# Shaping a minibinder against RecX

The target was the regulatory protein RecX from Xanthomonas campestris pv. campestris: MSEQAPAPKRGRRFKEQTPVQRALGLLVRREHSKKELNRKLQARGIEPEAAQAAVERLAGEGWQDDVRFAASVVRNRASSGYGPLHIRAELGTHGLDSDAVSAAMATFEGDWTENALDLIRRRFGEDGPVDLAQRRKAADLLARRGFDGNSIRLATRFDLED

The starting design was an 83-residue minibinder: SAKEKVEKIIEKLEKLVKKKEHKFNFKFFLEKLMELLSKANKGDKEGLEFAKMVVEAAAGAAGVDDEEELDEVFDLIDEVFSQ

The two are predicted to dock like this:
């Protein structure tokens, strides 16, 4: 049920929010790229120039930051069982150039093979895949999650005939 | 003192948000809010107004419904600026 307060001193529900206020509300919930923030503001009917101005203001004041956003994506996806190939591709959809993507990937302080191992243990149990068919399924899963060939090989202990 | 009022603002906001058990970017926002309140205390009117927008955004995101406690936060912010 929507809360209908009498005319409070500061009723945010009474006034149409400015582009800056809308963008702040999004950023409070999580980091956003400039591209994503602009897109969301425009999707709500804000004119492109007004959206861009709000995003640039918040970026200039440090509330929005593509570098911080990119690092948060790396951290969140790595902890969710995604590999570096997936994460690089996702960051690219946010308009980050290859140098920015590489810098963000460098913020990862773990071991991609250990992450792949953790995913395999969660899906196949602590003993891992028990036969060749399960090992192939594990390798396919890791490939779909964007792990590279070396991590897949090491995490599945896949001694497939070359 | 202004320092005591800033600490009280942060404490009250943290308690209001903590009640709602939400996953938010609040640590970062609280740190930035403290910077804005310091500027407001030194007479930065733009910093005062932005601090209020930050509190509105945080309360909205957390679904804070205790309007009297929230109004007390805004009153404290105004007091920081007036001294």
């Amino acid at each position: 049920m929507s809360e209908q307060a009498p005319a409070p001193k500061r009723g945010r529900r009474f006034k149409e929010q400015t582009p800056v206020q809308r963008a702040l509300g999004l950023l409070v919930r999580r980091e956003h790229s400039k591209k994503e923030l602009n897109r969301k503001l425009q999707a709500r009917g804000i004119e492109p120039e007004a959206a861009q101005a709000a995003v640039e203001r918040l970026a200039g004041e440090g509330w929005q930051d593509d570098v911080r956003f990119a690092a948060s994506v790396v951290r969140n996806r790595a902890s969710s069982g995604y590999g570096p190939l997936h994460i690089r591709a996702e960051l690219g959809t946010h308009g980050l150039d290859s140098d920015a993507v590489s810098a963000a990937m460098a913020t990862f302080e773990g071991d991609w093979t250990e992450n792949a191992l953790d995913l395999i243990r969660r899906r196949f149990g602590e003993d891992g895949p028990v036969d060749l068919a399960q090992r192939r399924k594990a390798a396919d899963l890791l490939a779909r999650r964007g792990f590279d060939g070396n991590s897949i090989r090491l995490a599945t202990r896949f001694d497939l005939e070359d | 003192s202004a320092k005591e009022k800033v600490e009280k603002i942060i404490e009250k906001l943290e308690k209001l948000v903590k009640k709602k058990e939400h996953k938010f970017n609040f640590k970062f926002f609280l740190e930035k809010l403290m910077e804005l309140l310091s500027k407001a205390n030194k007479g930065d009117k733009e910093g005062l107004e932005f601090a209020k927008m930050v509190v509105e955004a945080a309360a909205g995101a957390a679904g804070v419904d205790d309007e009297e406690e929230l109004d007390e936060v805004f009153d404290l912010i105004d007091e920081v600026f007036s001294q």

The site centred on a hydrophobic RecX patch formed by L24, L27, V28 and W63, bordered by charged residues, many of them arginines. The binder met it mainly through helices 2 and 3.

All structures and binding effects here were computed, not measured. Each mutant was built on and compared with the baseline, the best design so far, and its mutations were discarded unless stated otherwise.

## 1. F29→L + M53→W + V54→R

Binder F29 covered the hydrophobic patch, M53 touched target Q21, and V54 touched target W63. The predicted binding outlook was strongly negative. No reliable pose emerged. Burying arginine beside W63 was plausibly costly, but no mutation was tested alone.

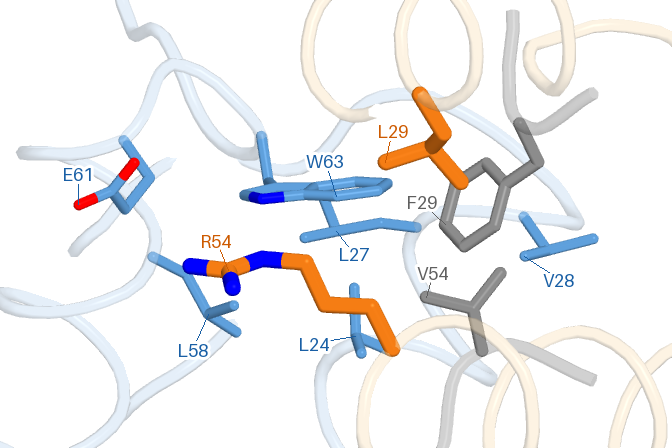
F29→L and V54→R near target L24, V28 and W63, with old side chains gray, new ones orange and target residues blue. Here and below, any dashes link polar atoms that lie close in one sampled model; only those that persist from model to model count as bonds in the text.

## 2. N25→Q + F29→L + K52→Y + F74→I

Binder N25 hydrogen-bonded to target V28 and E31, and F29 covered the patch; K52 and F74 had no stable partners. Once mutated, the binder was predicted to be neither tighter nor weaker. The pose shifted: L29 retained only target V28, while Y52 and I74 reached target R10, perhaps compensating.

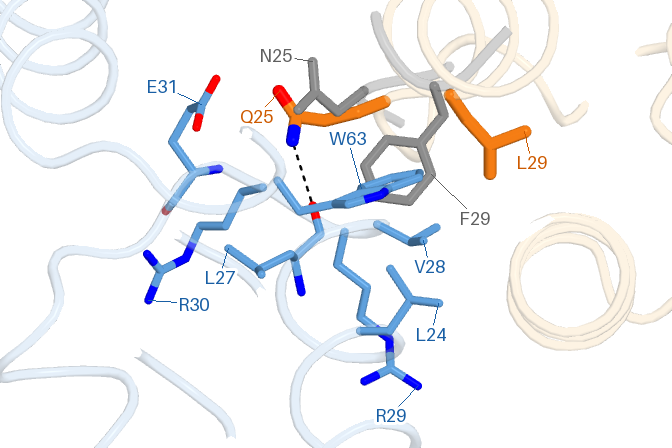
N25→Q and F29→L near target L27, V28 and E31.

## 3. K23→D + F24→Y + K52→D + V54→Y

Binder K23 grazed target R29, F24 rested against it, V54 touched target W63, and K52 lacked a partner. Here is what the mutations did: they sharply lowered predicted affinity. The binder could not be placed confidently; tyrosine may have crowded W63.

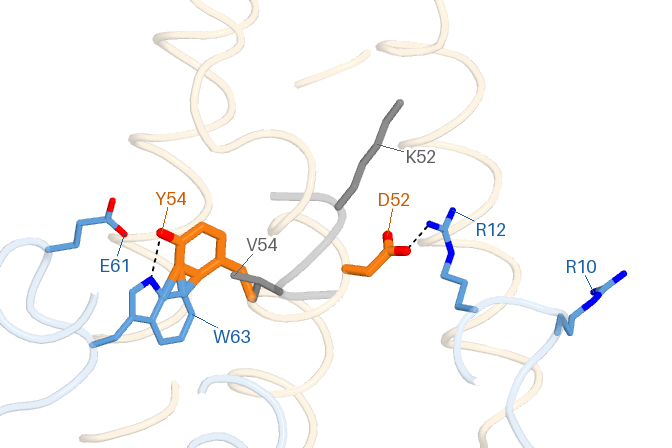
V54→Y and K52→D with target R10, R12 and W63.

## 4. E56→K + A57→G + F74→L

Binder E56 brushed target R12, A57 touched target L24, and F74 made no lasting contact. The computed verdict was essentially unchanged binding. G57 only skimmed the target, but a new backbone hydrogen bond from binder F24 to target R29 may have offset lost packing.

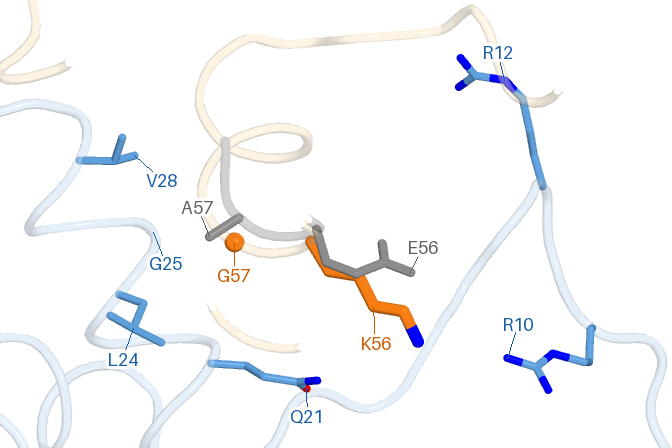
A57→G and E56→K near target R12, Q21 and L24.

## 5. F28→D + K32→V + V64→W + D65→Y

Binder F28 touched target W63 and R68, while K32 lay against W63 and hydrogen-bonded to target E61's backbone. Loop residues V64 and D65 lacked partners. The thing to know is that this set greatly weakened the modelled interaction. No dependable pose remained, possibly because two neighbours of W63 were replaced together.

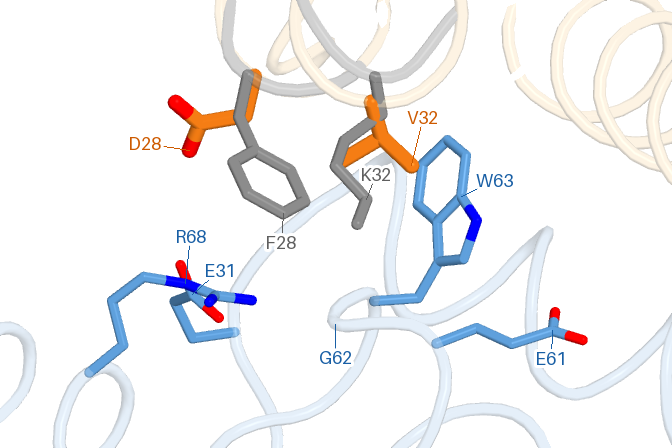
K32→V and F28→D near target E61, W63 and R68.

## 6. N25→V + F26→I + E46→D

Binder N25 hydrogen-bonded to target V28 and E31, F26 lacked a partner, and E46 grazed target R57. This mutant was a slight upgrade to predicted binding and became the baseline. V25 packed against V28, I26 brushed it, and D46 formed a salt bridge with R57. Together these may have outweighed the lost hydrogen bonds.

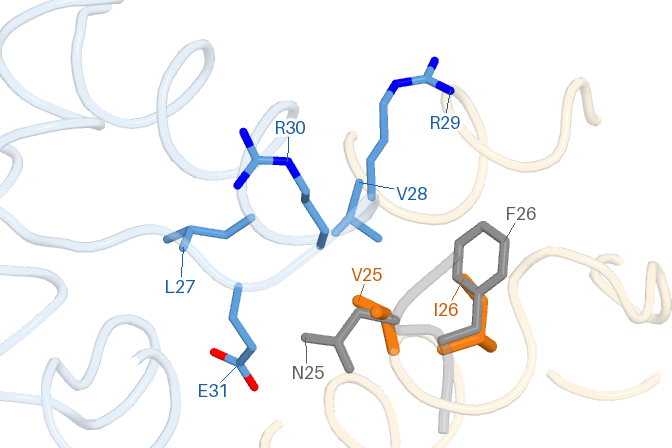
N25→V and F26→I near target V28 and E31.

## 7. F24→R + D46→E

Binder F24 now lacked a stable contact, while D46 paired with target R57. The computed binding outlook was slightly positive, making this the baseline. The restored E46 kept the salt bridge, and R24 lay against target R75. Arginines can stack despite their like charges, but the contacts did not clearly explain the gain.

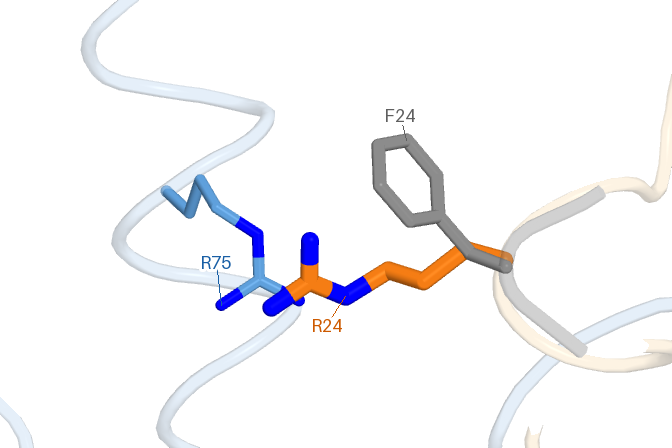
F24→R beside target R75.

## 8. H22→N + F50→L + K52→Y

Binder H22 hydrogen-bonded to target R29's backbone, F50 spanned target V20, L24, R57, L58 and W63, and K52 lacked a partner. With these mutations, expected binding stayed about level. N22 kept the hydrogen bond, and L50 retained only W63. Y52 settled against target P8, K9 and R10, possibly making up the difference.

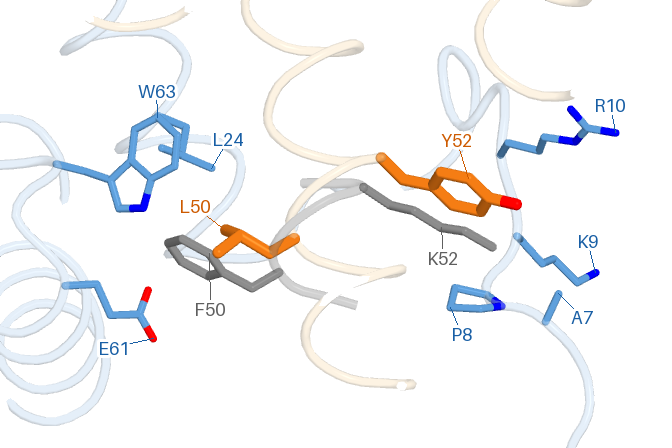
F50→L and K52→Y with target P8, K9, R10 and W63.

## 9. K20→P + F29→L + A57→S + D71→E

Binder F29 covered the patch, A57 touched target L24 and V28, D71 grazed target R12, and K20 lacked a partner. What this set did was lower predicted affinity steeply. No trustworthy pose emerged; losing the ring at position 29 was one plausible cause.

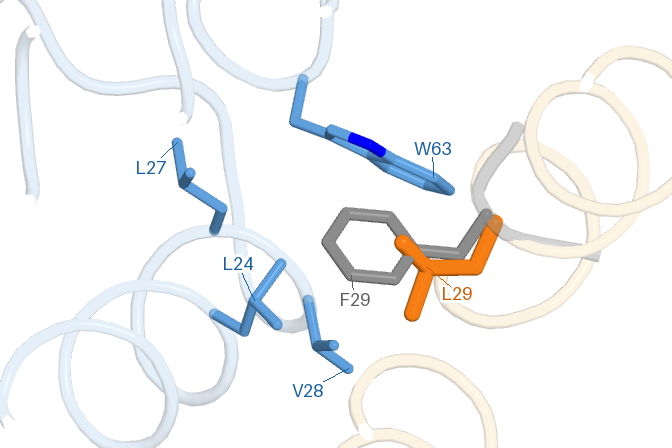
F29→L with target L24, L27, V28 and W63.

## 10. F28→W + M53→L + F74→T + D75→Q

Binder F28 touched target R68, M53 met target Q21, F74 grazed target R10 and R12, and D75 paired with target K9. The predicted verdict was greatly reduced binding. W28 and L53 kept their partners, and W28 added target W63. However, the salt bridges to target K9 and R57 disappeared, which may have mattered more.

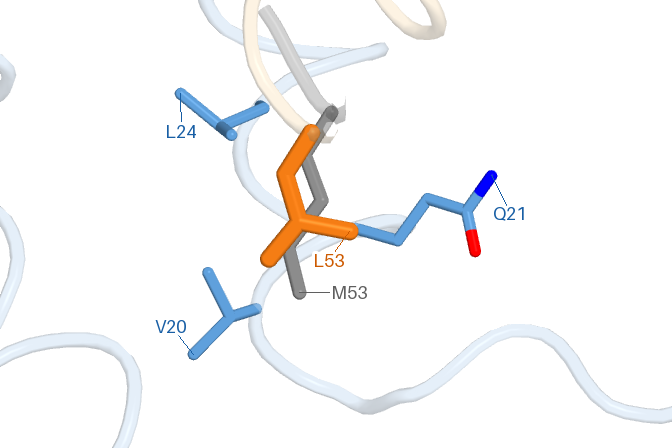
M53→L near target V20, Q21 and L24.

## 11. H22→W + E49→F + K52→D + A58→G

Binder H22 held target R29, and A58 brushed target V28; E49 and K52 had no regular contacts. The main point was a much weaker modelled interaction. The pose was unresolved, though glycine may have destabilised helix 3, or tryptophan disrupted the hydrogen bond to R29.

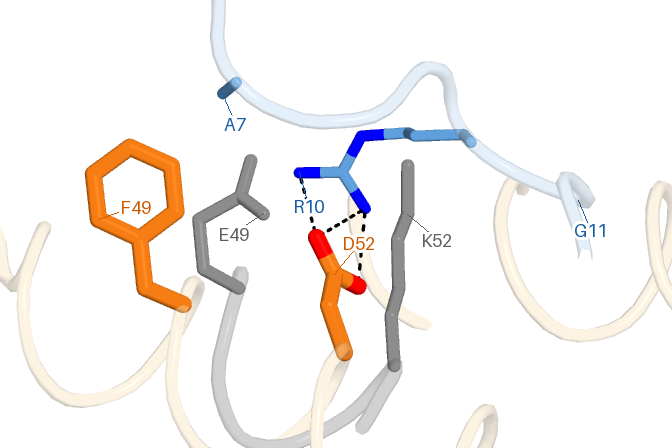
K52→D and E49→F with target A7, R10 and G11.

## 12. A57→N + F74→H

Binder A57 sat against target L24 and V28, and F74 skimmed target R10 and R12. The pair amounted to a neutral change in predicted binding. N57 kept that packing and hydrogen-bonded to target G25's backbone, while H74 found no partner. Position 57 apparently tolerated a modest polar group.

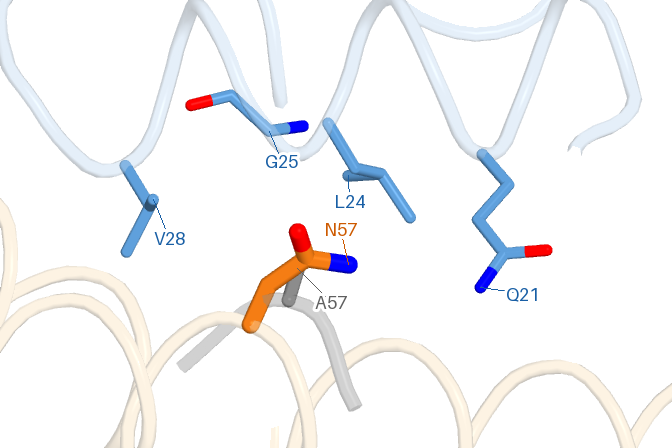
A57→N near target L24, G25 and V28.

## 13. E7→K + K20→P + V25→N + A57→S

Binder V25 touched target V28 and R30, and A57 touched target L24 and V28; E7 and K20 lacked partners. The predicted binding outlook was positive, and this mutant became the baseline. The restored N25 hydrogen-bonded to target L27's backbone and packed along V28, R29 and R30, while S57 preserved alanine's contacts. The new bond may have helped, as might proline stiffening its loop.

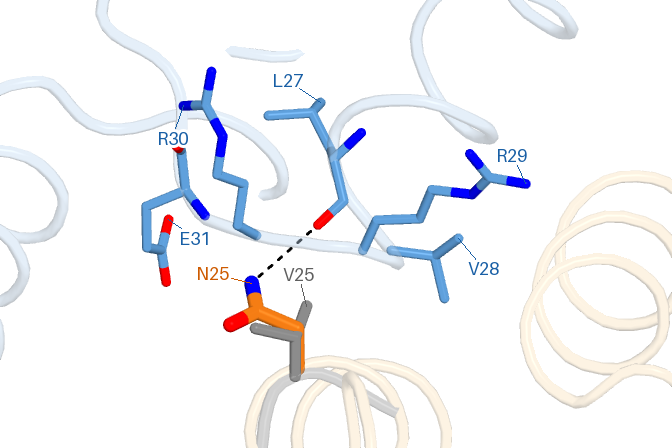
V25→N near target L27, V28, R29 and R30.

## 14. L16→E + K19→T + F29→L

Binder F29 covered the patch, whereas L16 and K19 made no persistent target contact. Once mutated, the design became a far weaker predicted binder. L29 lost target L24 and L27, and binder N25 lost its bond to L27. Leucine probably covered too little here, without mutant 2's compensating contacts, although E16 could also have disturbed the fold.

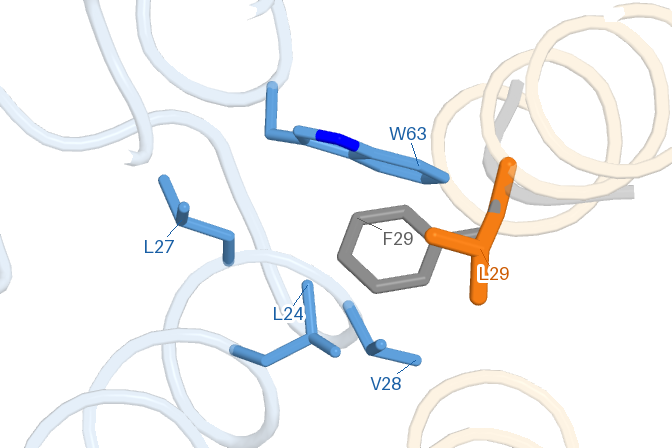
F29→L with target L24, L27, V28 and W63.

## 15. K19→T + H22→N + G43→K + V64→N

Among these binder loop residues, only H22 engaged the target, at R29. Their replacement lowered computed affinity substantially. N22 touched R29 without the hydrogen bond, N64 bonded to target R12, and binder N25 lost packing. Loosening around R29 may have contributed, but H22→N had been tolerated in mutant 8.

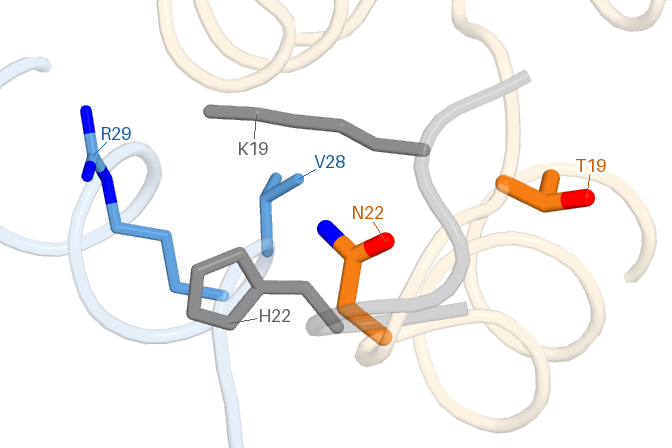
H22→N and K19→T with target V28 and R29.

## 16. K32→V + F74→A

Binder K32 bonded to target E61's backbone and lay across target G62 and W63; F74 now touched target R10. The computed verdict was severely reduced binding. No credible pose remained. Valine lacks lysine's reach and amino group, and position 74 had tolerated other changes, so suspicion fell on K32→V.

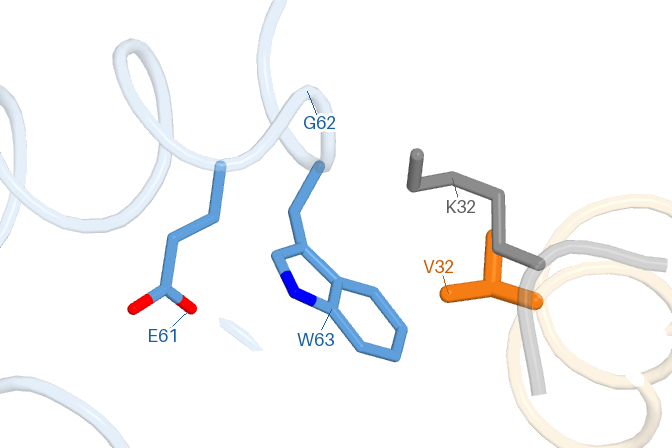
K32→V near target E61, G62 and W63.

## 17. N25→W + F29→W + A58→L + D71→Y

Binder N25 bonded to target L27, F29 covered the patch, A58 grazed target V28, and D71 paired with target R10. The thing to note is that these mutations weakened the predicted interaction. W29 still covered the patch, but W25 lost the hydrogen bond and Y71 the salt bridge, suggesting that bulk did not replace polar contacts.

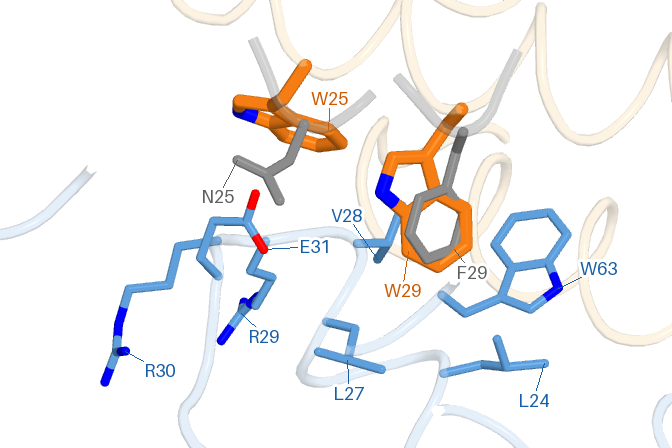
F29→W and N25→W near target L27, V28 and W63.

## 18. N25→K + K32→F + E56→N + F74→Y

Binder N25 and K32 bonded to the target backbone, E56 brushed target R10, R12 and Q21, and F74 touched R10. This mutant was a major downgrade to expected binding. Its placement was uncertain, but phenylalanine, like valine, could not supply K32's side-chain hydrogen bond.

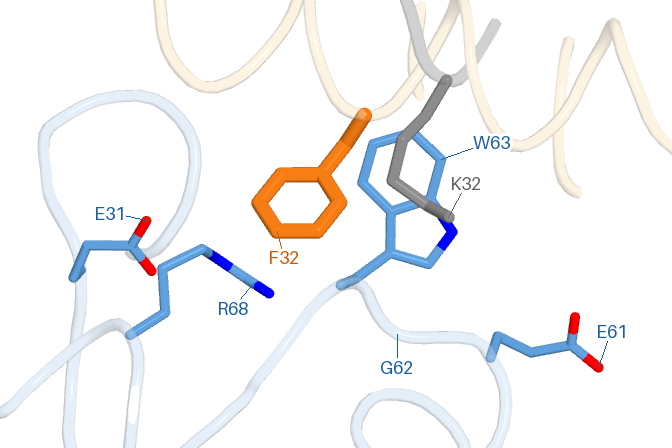
K32→F near target E61, G62 and W63.

## 19. M53→R + E56→S + A58→Y

Binder M53 rested on target Q21, E56 skimmed target R10, R12 and Q21, and A58 grazed target V28. The modelled binding outlook was strongly negative. The pose shifted, R53 and Y58 made only glancing contacts, and binder H22 and N25 lost packing. The larger side chains may have displaced helix 3.

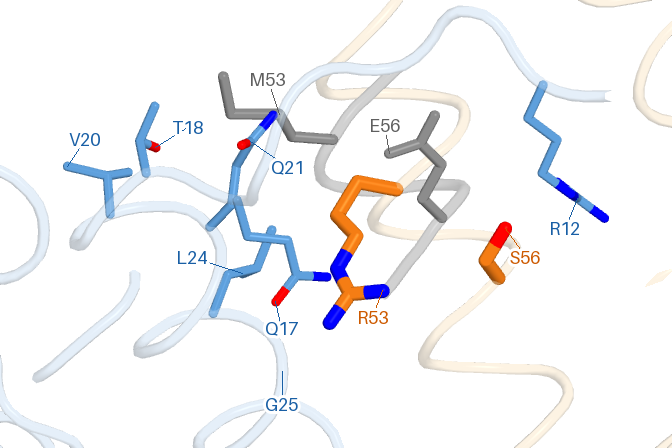
M53→R and E56→S near target R12, Q21 and L24.

## The final design and what RecX wanted

Mutant 13 was the best overall: SAKEKVKKIIEKLEKLVKKPEHKRNIKFFLEKLMELLSKANKGDKEGLEFAKMVVESAAGAAGVDDEEELDEVFDLIDEVFSQ

It differed from the start by E7→K + K20→P + F24→R + F26→I + A57→S, since positions 25 and 46 had reverted. Its predicted binding was far better than the start's, with a confidently modelled interface.

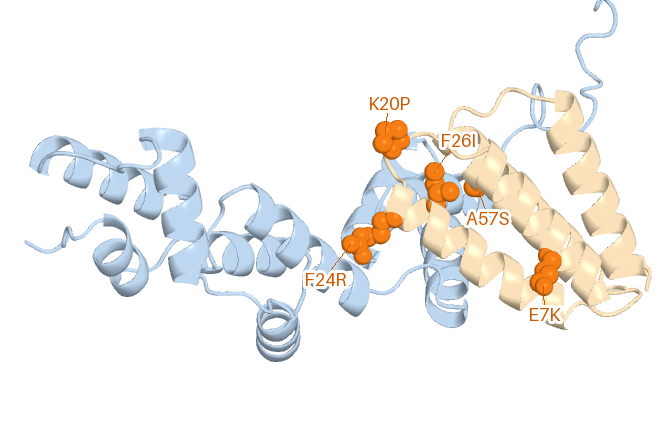
The final complex, with the target pale blue, the binder pale orange and side chains differing from the start as orange spheres.

The predictions favored a hydrophobic centre on the binder: aromatic F29 across the patch, compact V54 against target W63, and F50 alongside, although leucine passed at 50 in one combination. Binder F28 and M53 flanked this centre, and position 57 accepted small or modestly polar residues.

Around it, they favored hydrogen bonds to the target backbone from binder H22, N25 and K32, and acidic residues such as D71 facing RecX's basic rim.

They argued against removing lysine at binder position 32, enlarging 54, replacing F28, M53 or A58, or shrinking 29 without compensating contacts. Because mutations always came in groups, each of these preferences remained an inference.